# Mutating a nanobody against a DUF4367 domain-containing protein

The nanobody covers a face of its target, a DUF4367 domain-containing protein, made of beta strands and neighbouring loops, where aromatic side chains lie among polar and acidic ones. All structures and outcomes here are computed, and none has been checked by experiment.

Target sequence: MKTQLKIFALFTLLLLYSCKENSDKVSKSNDADNEFLKTLVERQIGKSNYYISLPKDYVIEETNGEDFSVYHFYPADSTKKTDFSGGFYFGNHPSQFPPDSKSCTTENKKNRILGQDSNWTVYNCDGNYSVQTIIDSKSGENWNELLHIFGNTKSNKNLNNMLLIFSTMKKN

Starting nanobody: QLQLVESGGGLVQAGGSLRLSCTASGSTFFMGWFRQGPGKEREFVAVISWEFGVRYYVDSVKGRFTISRDNAKNTLYLQMNSLKSEDTAVYYCAAKLPRQPGFSYWGKGTRVTVSS

The two are predicted to dock like this:
Amino acid sequence: MKTQLKIFALFTLLLLYSCKENSDKVSKSNDADNEFLKTLVERQIGKSNYYISLPKDYVIEETNGEDFSVYHFYPADSTKKTDFSGGFYFGNHPSQFPPDSKSCTTENKKNRILGQDSNWTVYNCDGNYSVQTIIDSKSGENWNELLHIFGNTKSNKNLNNMLLIFSTMKKN
Amino acid sequence: QLQLVESGGGLVQAGGSLRLSCTASGSTFFMGWFRQGPGKEREFVAVISWEFGVRYYVDSVKGRFTISRDNAKNTLYLQMNSLKSEDTAVYYCAAKLPRQPGFSYWGKGTRVTVSS
Repeated sequence: MKTQLKIFALFTLLLLYSCKENSDKVSKSNDADNEFLKTLVERQIGKSNYYISLPKDYVIEETNGEDFSVYHFYPADSTKKTDFSGGFYFGNHPSQFPPDSKSCTTENKKNRILGQDSNWTVYNCDGNYSVQTIIDSKSGENWNELLHIFGNTKSNKNLNNMLLIFSTMKKN
Repeated sequence: QLQLVESGGGLVQAGGSLRLSCTASGSTFFMGWFRQGPGKEREFVAVISWEFGVRYYVDSVKGRFTISRDNAKNTLYLQMNSLKSEDTAVYYCAAKLPRQPGFSYWGKGTRVTVSS
């Protein structure tokens, strides 16, 4: 009777400890996400009516073709280590393909962008992460109906941070 | 000034293949291939983001042409397979530098002729 109660109390304590640790880990993760989001500054994407939040020391550079626009974001200071970089393609002819590497693994992640569920293809090439998705741009125009979003980084933390950045995209 | 030198053009039978090369004298941000056929305006063929390797093709060449790069050699490639008579054109290598508008640097072109 007393030995069974002690074993029961030990199992109950282990279960409560495990639940508390999981709750603390989830709360700590959400707090880190919120702290990262607070460091971001909203930017207009070129002269479009799209906006995205980026770190203060990042720039957006536009490249136009005849039937597409591509915007790249990266640190303004080219001498600093790049935590992440990426871009946005607006047009009707996006293509996804894997990185040029023979040792990549692939997984899918979900995110919400422009009020849409999006499926991200995540390539891990020996700790070099490349992510891509193609979604409806919601432009209401004929030449740029699709939005191809892509990014590169070298850590899981920065992969998560980059996906948070992409989730801030809005159309005004 | 950034310089771009194309090579690999020539005469080829329909259904055949050619590989174009373009060597850049310095670093670029975006590179691509454009072409101008007889009596036609210059048109986009394929572009590649130099750092990200993201590629875009005009629909008429998708699945037949492959753009690629060798960063160590500052060289852009266009593998052209299953060539058709309508692919006959002068092919131009073009580049965009960081923090500059548009494709501002162009090679002199290399001629591709596809015979029936």

Numbering runs sequentially along each chain, without an antibody scheme. Target residues are marked as such, and all others belong to the nanobody, whose binding loops are CDR1, CDR2 and CDR3. Each round mutates the parent sequence, the best design so far, and is judged against it.

## Round 1: p.Ser49Leu and p.Gln100Glu

Ser49 in CDR2 grazes target His72, and Gln100 in CDR3 makes a backbone hydrogen bond to target Glu61. What happens when they become leucine and glutamate?

The variant outperforms in silico and becomes the parent sequence. Leu49 rests against target Phe150, while Glu100 hardly reaches target Glu61. Covering an aromatic ring with leucine plausibly helps, although neither mutation is tested alone.

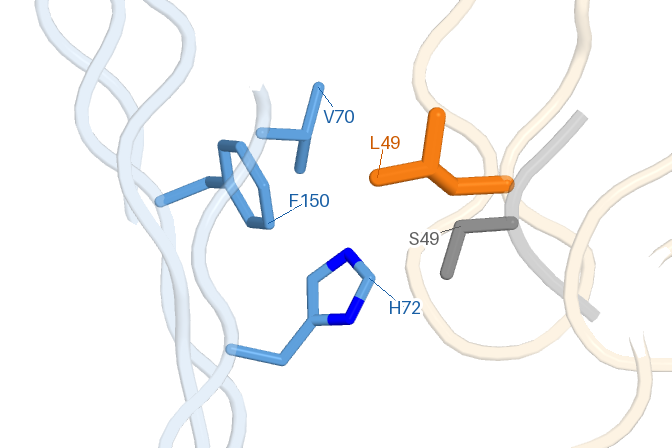
p.Ser49Leu, with the old side chain gray, the new one orange, and target Val70, His72 and Phe150 blue. The close-ups each come from a single predicted structure, whose polar contacts are dashed; the discussion ignores those that don't recur across predictions.

## Round 2: p.Phe29Ser, p.Arg55Thr and p.Pro98Arg

Phe29 in CDR1 touches target His72, Arg55 in CDR2 lies against target Phe97 and salt-bridges target Asp100, and Pro98 in CDR3 brushes target Glu61. How do serine, threonine and arginine compare?

Predicted binding is much stronger, and all three are carried forward. Ser29 hydrogen-bonds to target Glu61 and His72, Thr55 bonds to target Ser95 through backbone and side chain, and Arg98 meets target Tyr74. Glu51 also gains a bond to target His72. These polar pairings may together outweigh the lost salt bridge.

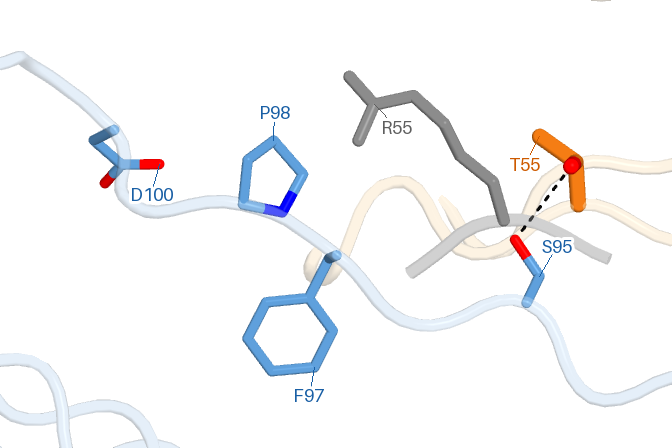
p.Arg55Thr beside target Ser95, Phe97 and Asp100.

## Round 3: p.Thr28Ala and p.Arg99Gly

Thr28 in CDR1 has no lasting contact, whereas Arg99 in CDR3 engages target Tyr74, Pro75, Ala76 and Ser78. What do alanine and glycine do here?

The pair underperforms in silico and is dropped. Ala28 stays unengaged, and Gly99 offers only a backbone hydrogen bond to target Glu61. Losing the long side chain at 99 is the likelier cause.

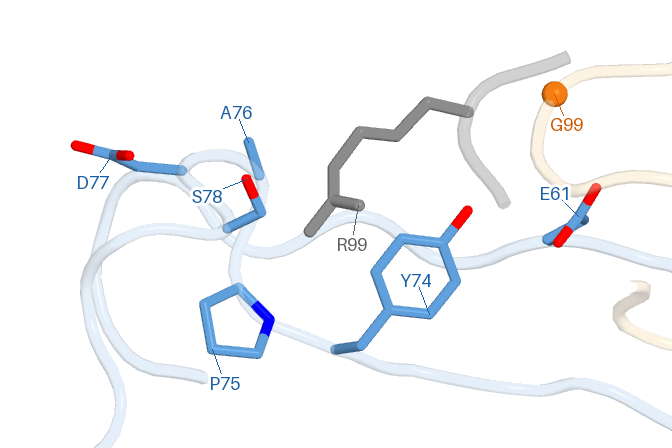
p.Arg99Gly with target Glu61, Tyr74, Ala76 and Ser78.

## Round 4: p.Phe52Asn and p.Arg98Lys

Phe52 in CDR2 covers target Gly86, Phe97, Phe150, Gly151 and Asn152, and Arg98 leans on target Tyr74. How do asparagine and lysine fare?

Predicted binding is far weaker, so the parent sequence stays. The model cannot place this nanobody reliably, leaving no contacts to interpret. Trading a broad ring for a small amide may remove important packing, but lysine could also contribute.

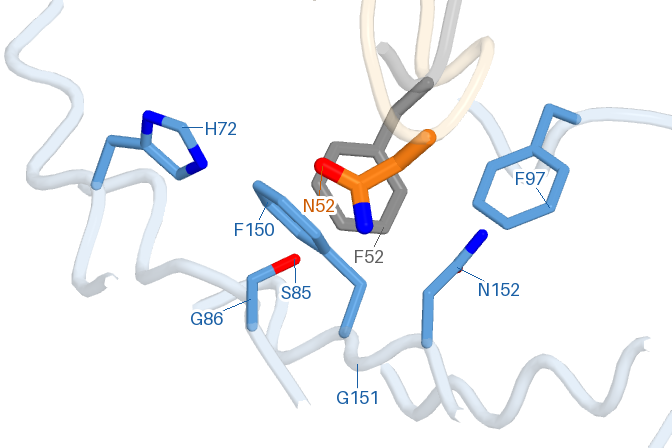
p.Phe52Asn among target Gly86, Phe97, Phe150 and Asn152.

## Round 5: p.Phe30Trp

Phe30 in CDR1 sits against target Thr63 and Val70. What does the larger tryptophan change?

It outperforms phenylalanine in silico and joins the parent sequence. Trp30 keeps both contacts and adds a hydrogen bond to target Thr63, so the indole, a flat ring system with a donor, seems suited to this partly polar spot. Elsewhere, Lys96 gains a salt bridge to target Glu61 as Ser29 loses its bond there.

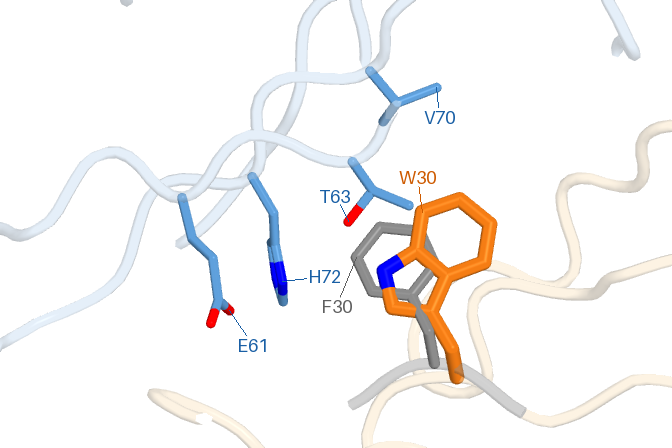
p.Phe30Trp beside target Thr63 and Val70.

## Round 6: p.Thr28Ala, p.Ser29Asn and p.Trp30Ala

Thr28 has no stable partner, Ser29 now only grazes target His72, and Trp30 covers target Thr63 and Val70. What if this stretch becomes alanine, asparagine, alanine?

The variant underperforms heavily in silico and is discarded. Asn29 hydrogen-bonds to target His72, but Ala30 holds no contact. The new bond probably cannot make up for the missing ring.

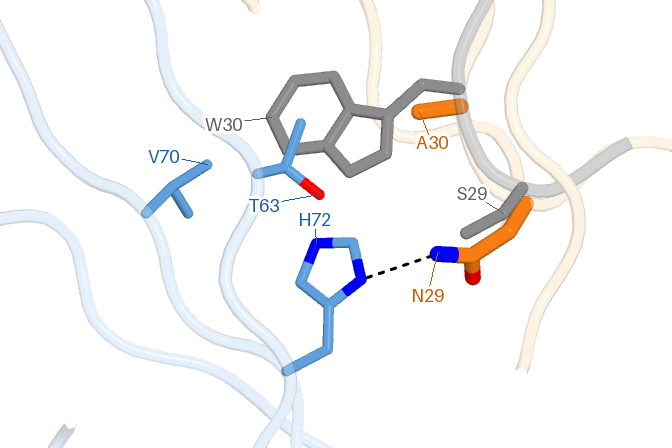
p.Trp30Ala and p.Ser29Asn with target Thr63, Val70 and His72.

## Round 7: p.Glu51Gly

Glu51 in CDR2 hydrogen-bonds to target His72 and Ser85. What follows from removing its side chain?

Predicted binding becomes much weaker, and glutamate stays. Gly51 loses both bonds and merely skims target Asn152. The carboxylate appears important as an acceptor, and glycine may also loosen the loop.

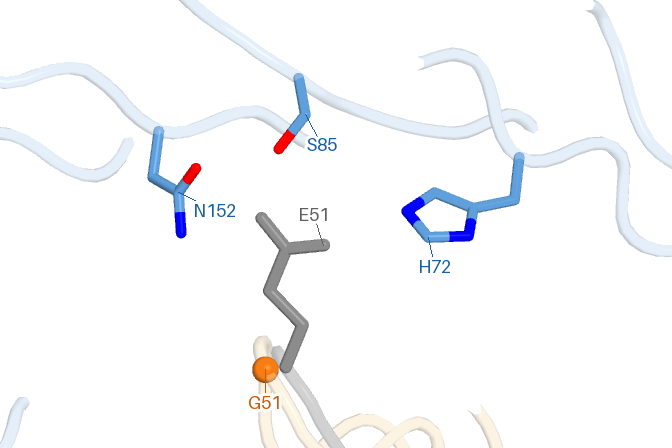
p.Glu51Gly near target His72, Ser85 and Asn152.

## Round 8: p.Arg99Lys

Arg99 lies on target Tyr74 and hydrogen-bonds to target Glu61, Tyr74 and Ala76. How does lysine compare?

Predicted binding is essentially unchanged, and the parent sequence keeps arginine. Lys99 reproduces these interactions and also packs against target Ala76, suggesting that either long, positive side chain serves.

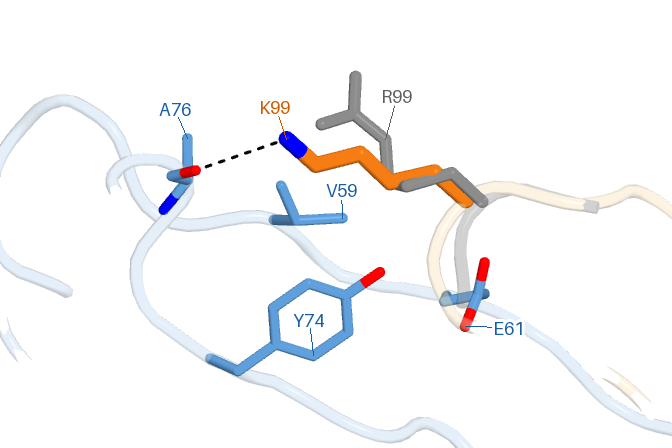
p.Arg99Lys with target Glu61, Tyr74 and Ala76.

## Round 9: p.Phe52Tyr and p.Arg98Thr

Phe52 now nestles against target Ser85, Gly86 and Phe150 through Asn152, while Arg98 touches target Tyr74. What comes of substituting tyrosine and threonine?

In silico, the pair underperforms by a wide margin and is set aside. Tyr52 keeps the packing and adds hydrogen bonds to target Ser85 and Gly86, and Thr98 still touches target Tyr74. However, Glu51 loses its bond to target His72, and Arg99 its bond to target Glu61. Either mutation might disturb its neighbour.

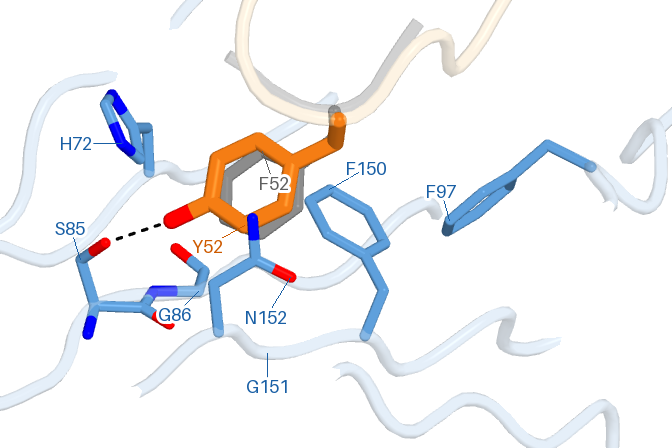
p.Phe52Tyr among target His72, Ser85, Gly86 and Phe150.

## Round 10: p.Trp30Tyr and p.Thr55Arg

Trp30 hydrogen-bonds to target Thr63, and Thr55 to target Ser95. What happens with tyrosine at 30 and the original arginine at 55?

Much weaker predicted binding rules the pair out. Tyr30 still lies against target Thr63 and Val70, and Arg55 reaches target Phe97, but both positions lose their hydrogen bonds. Packing alone seems a poor substitute.

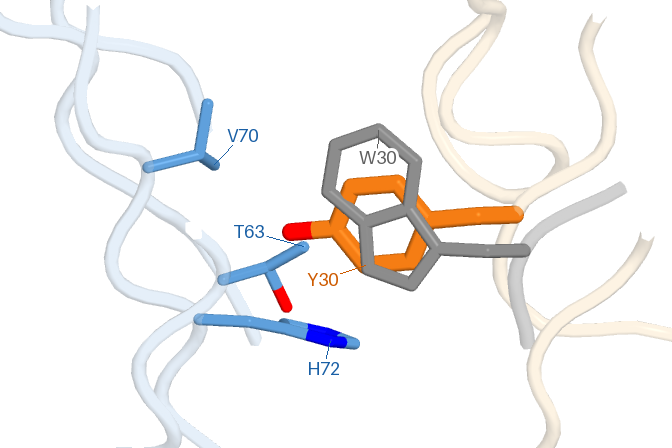
p.Trp30Tyr beside target Thr63, Val70 and His72.

## Round 11: p.Ser29Ile, p.Leu49Tyr and p.Arg98Leu

Ser29 brushes target His72, Leu49 contacts target His72 and Phe150, and Arg98 rests on target Tyr74. How do isoleucine, tyrosine and leucine perform?

They underperform sharply in silico, and none is kept. No dependable binding arrangement emerges, so contacts cannot explain the result. Crowding by Tyr49 is one possibility.

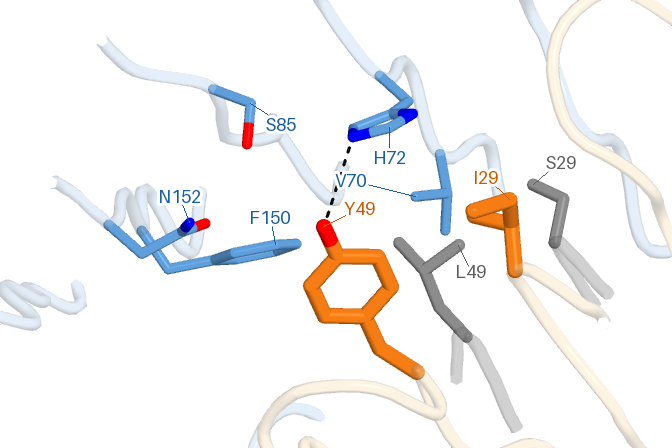
p.Leu49Tyr and p.Ser29Ile with target Val70, His72 and Phe150.

## Round 12: p.Leu49Phe, p.Thr55Arg and p.Pro101Ser

Leu49 touches target His72 and Phe150, Thr55 bonds to target Ser95, and Pro101 in CDR3 has no persistent contact. What do phenylalanine, arginine and serine bring?

The parent sequence stands, as predicted binding is far weaker. Phe49 additionally reaches target Val70, Arg55 trades target Ser95 for target Phe97 and Asp100, and Ser101 remains unengaged. Trp30 loses its bond to target Thr63, and framework residue Lys62 its salt bridge to target Asp67. The added bulk may shift the interface.

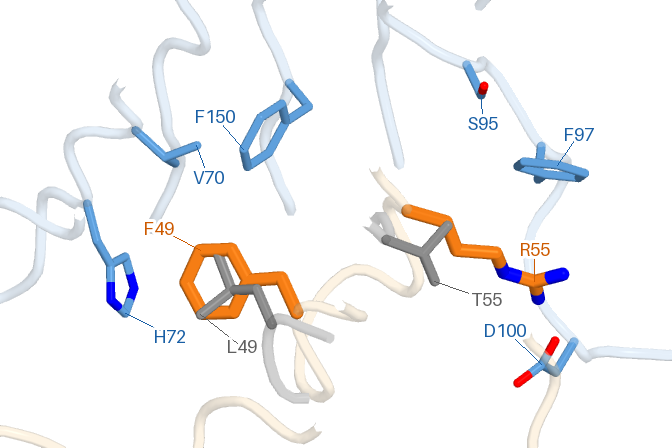
p.Leu49Phe and p.Thr55Arg with target Val70, Ser95, Phe97, Asp100 and Phe150.

## Round 13: p.Val54His, p.Lys96Tyr and p.Arg98Met

Val54 in CDR2 touches target Phe97 and Phe150, Lys96 in CDR3 pairs with target Glu61, and Arg98 meets target Tyr74. What if they become histidine, tyrosine and methionine?

This combination greatly underperforms in silico and is dropped. His54 retains both neighbours, Tyr96 touches target Glu61 without a salt bridge, and Met98 scarcely reaches target Tyr74. Removing positive charge near the glutamate may matter, as may a bond lost between Thr55 and target Ser95.

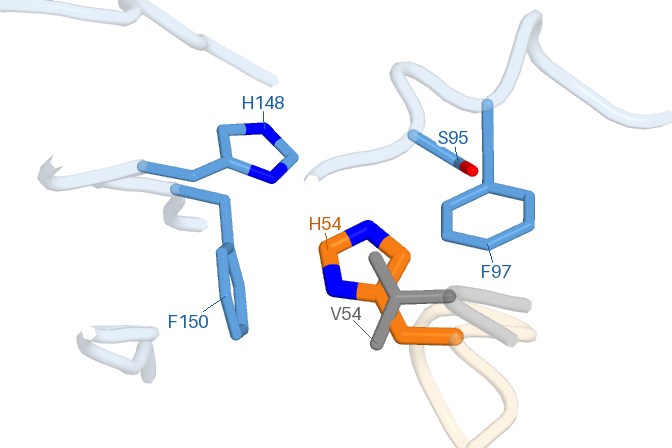
p.Val54His near target Ser95, Phe97 and Phe150.

## Round 14: p.Glu51Lys

Glu51 bonds to target His72 and Ser85. What does reversing its charge do?

Lysine gives far weaker predicted binding and is not retained. It hydrogen-bonds to target Ser85 and touches target Asn152, but the bond to target His72 disappears. Glycine loses that bond too, which suggests that it matters.

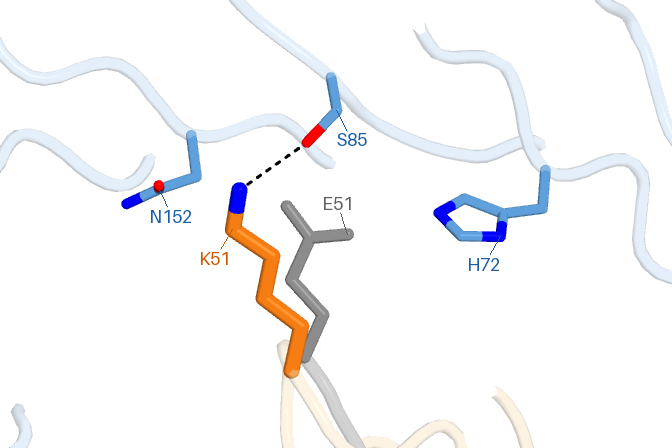
p.Glu51Lys beside target His72, Ser85 and Asn152.

## Round 15: p.Tyr56Arg

Tyr56, just past CDR2, lies against target Phe68, Val70 and Tyr89. How does arginine fare there?

It underperforms in silico, so tyrosine remains. Arg56 gains a salt bridge to target Asp67 and hydrogen bonds to target Tyr89 and His93, but leaves target Val70, while Thr55 and Lys62 lose hydrogen bonds. This largely nonpolar patch probably suits a ring better.

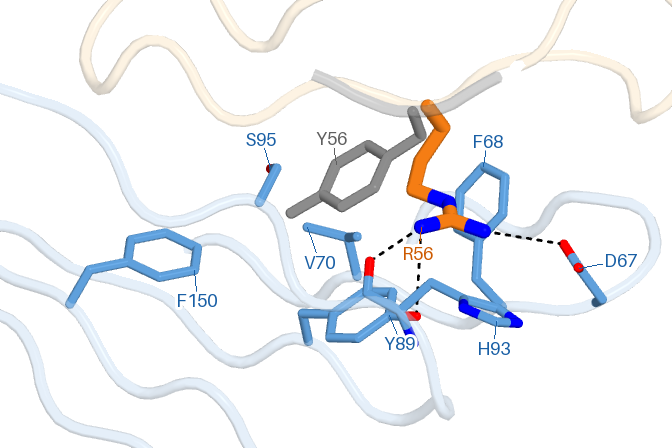
p.Tyr56Arg among target Asp67, Phe68, Val70, Tyr89 and His93.

## Round 16: p.Leu49Gly and p.Tyr56Leu

Leu49 covers target His72 and Phe150, and Tyr56 covers target Phe68, Val70 and Tyr89. What happens when both shrink, to glycine and leucine?

Predicted binding is much weaker, and neither mutation is kept. Gly49 has no lasting contact, and Leu56 misses target Val70. Trp30 and Thr55 also lose hydrogen bonds, perhaps because the underfilled interface settles differently.

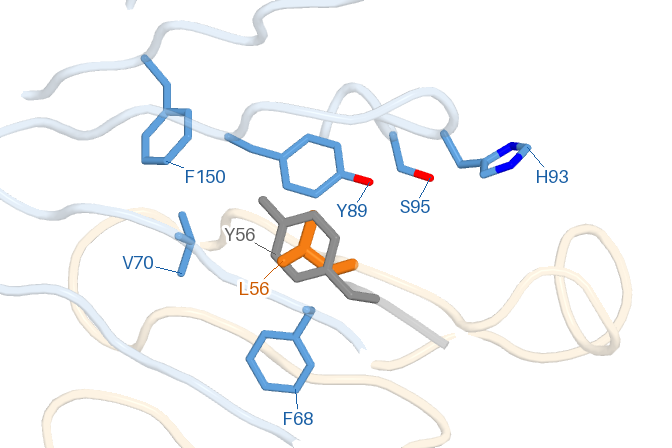
p.Tyr56Leu with target Phe68, Val70 and Tyr89.

## Round 17: p.Phe52Trp and p.Tyr56Leu

Phe52 occupies the patch around target Gly86 and Phe150, and Tyr56 meets target Phe68, Val70 and Tyr89. What about tryptophan at 52 with leucine at 56?

The variant underperforms severely in silico and is discarded. Trp52 additionally reaches target His72 and Phe97, while Leu56 again misses target Val70. Trp30, Glu51 and Thr55 lose hydrogen bonds. The larger ring may displace its neighbours, though Leu56 could equally be responsible.

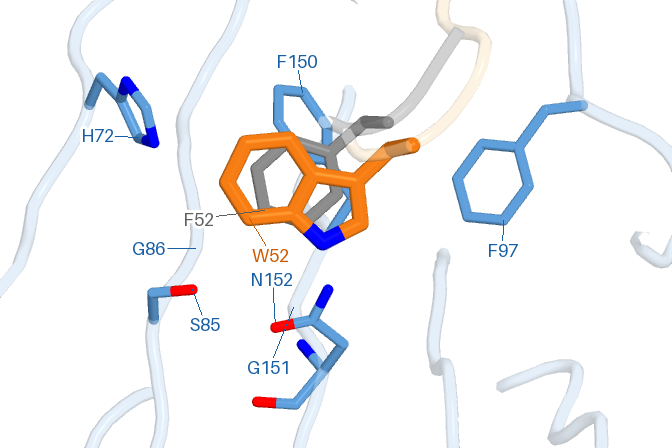
p.Phe52Trp among target His72, Gly86, Phe97 and Phe150.

## What the predictions favor

The best design overall comes from round 5 and carries p.Phe29Ser, p.Phe30Trp, p.Ser49Leu, p.Arg55Thr, p.Pro98Arg and p.Gln100Glu. Its interface is modelled with confidence, and its predicted binding is far stronger than the starting nanobody's.

Final nanobody: QLQLVESGGGLVQAGGSLRLSCTASGSTSWMGWFRQGPGKEREFVAVILWEFGVTYYVDSVKGRFTISRDNAKNTLYLQMNSLKSEDTAVYYCAAKLRREPGFSYWGKGTRVTVSS

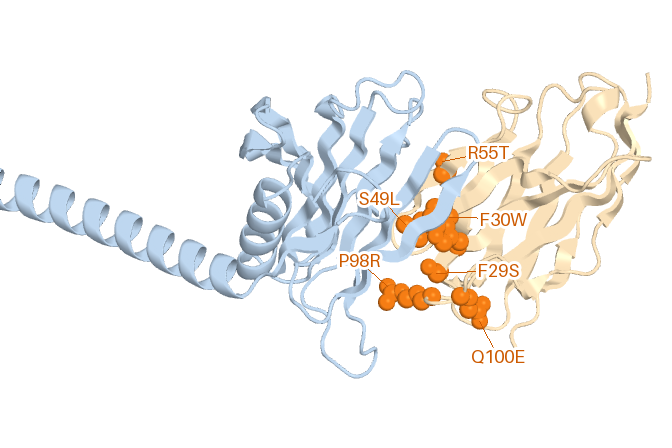
The final complex, with the target pale blue, the nanobody pale orange, and side chains that differ from the start as orange spheres.

Single mutations give the clearest guidance. The predictions favor tryptophan at 30 to pack against and bond with target Thr63, glutamate at 51 for target His72 and Ser85, and an aromatic ring at 56 over target Phe68, Val70 and Tyr89. Position 99 accepts arginine or lysine beside target Tyr74.

Combined mutations suggest, less firmly, hydrophobic Leu49, Phe52 and Val54 around target Phe150, a small hydroxyl-bearing residue at 55 for target Ser95, and long positive side chains at 96 and 98 for target Glu61 and Tyr74.

The predictions disfavor cutting these contact residues down to glycine or alanine, reversing the charge at 51, and adding bulk or new polar contacts at the expense of existing hydrogen bonds. They favor close packing across the strands with the surrounding polar pairings intact.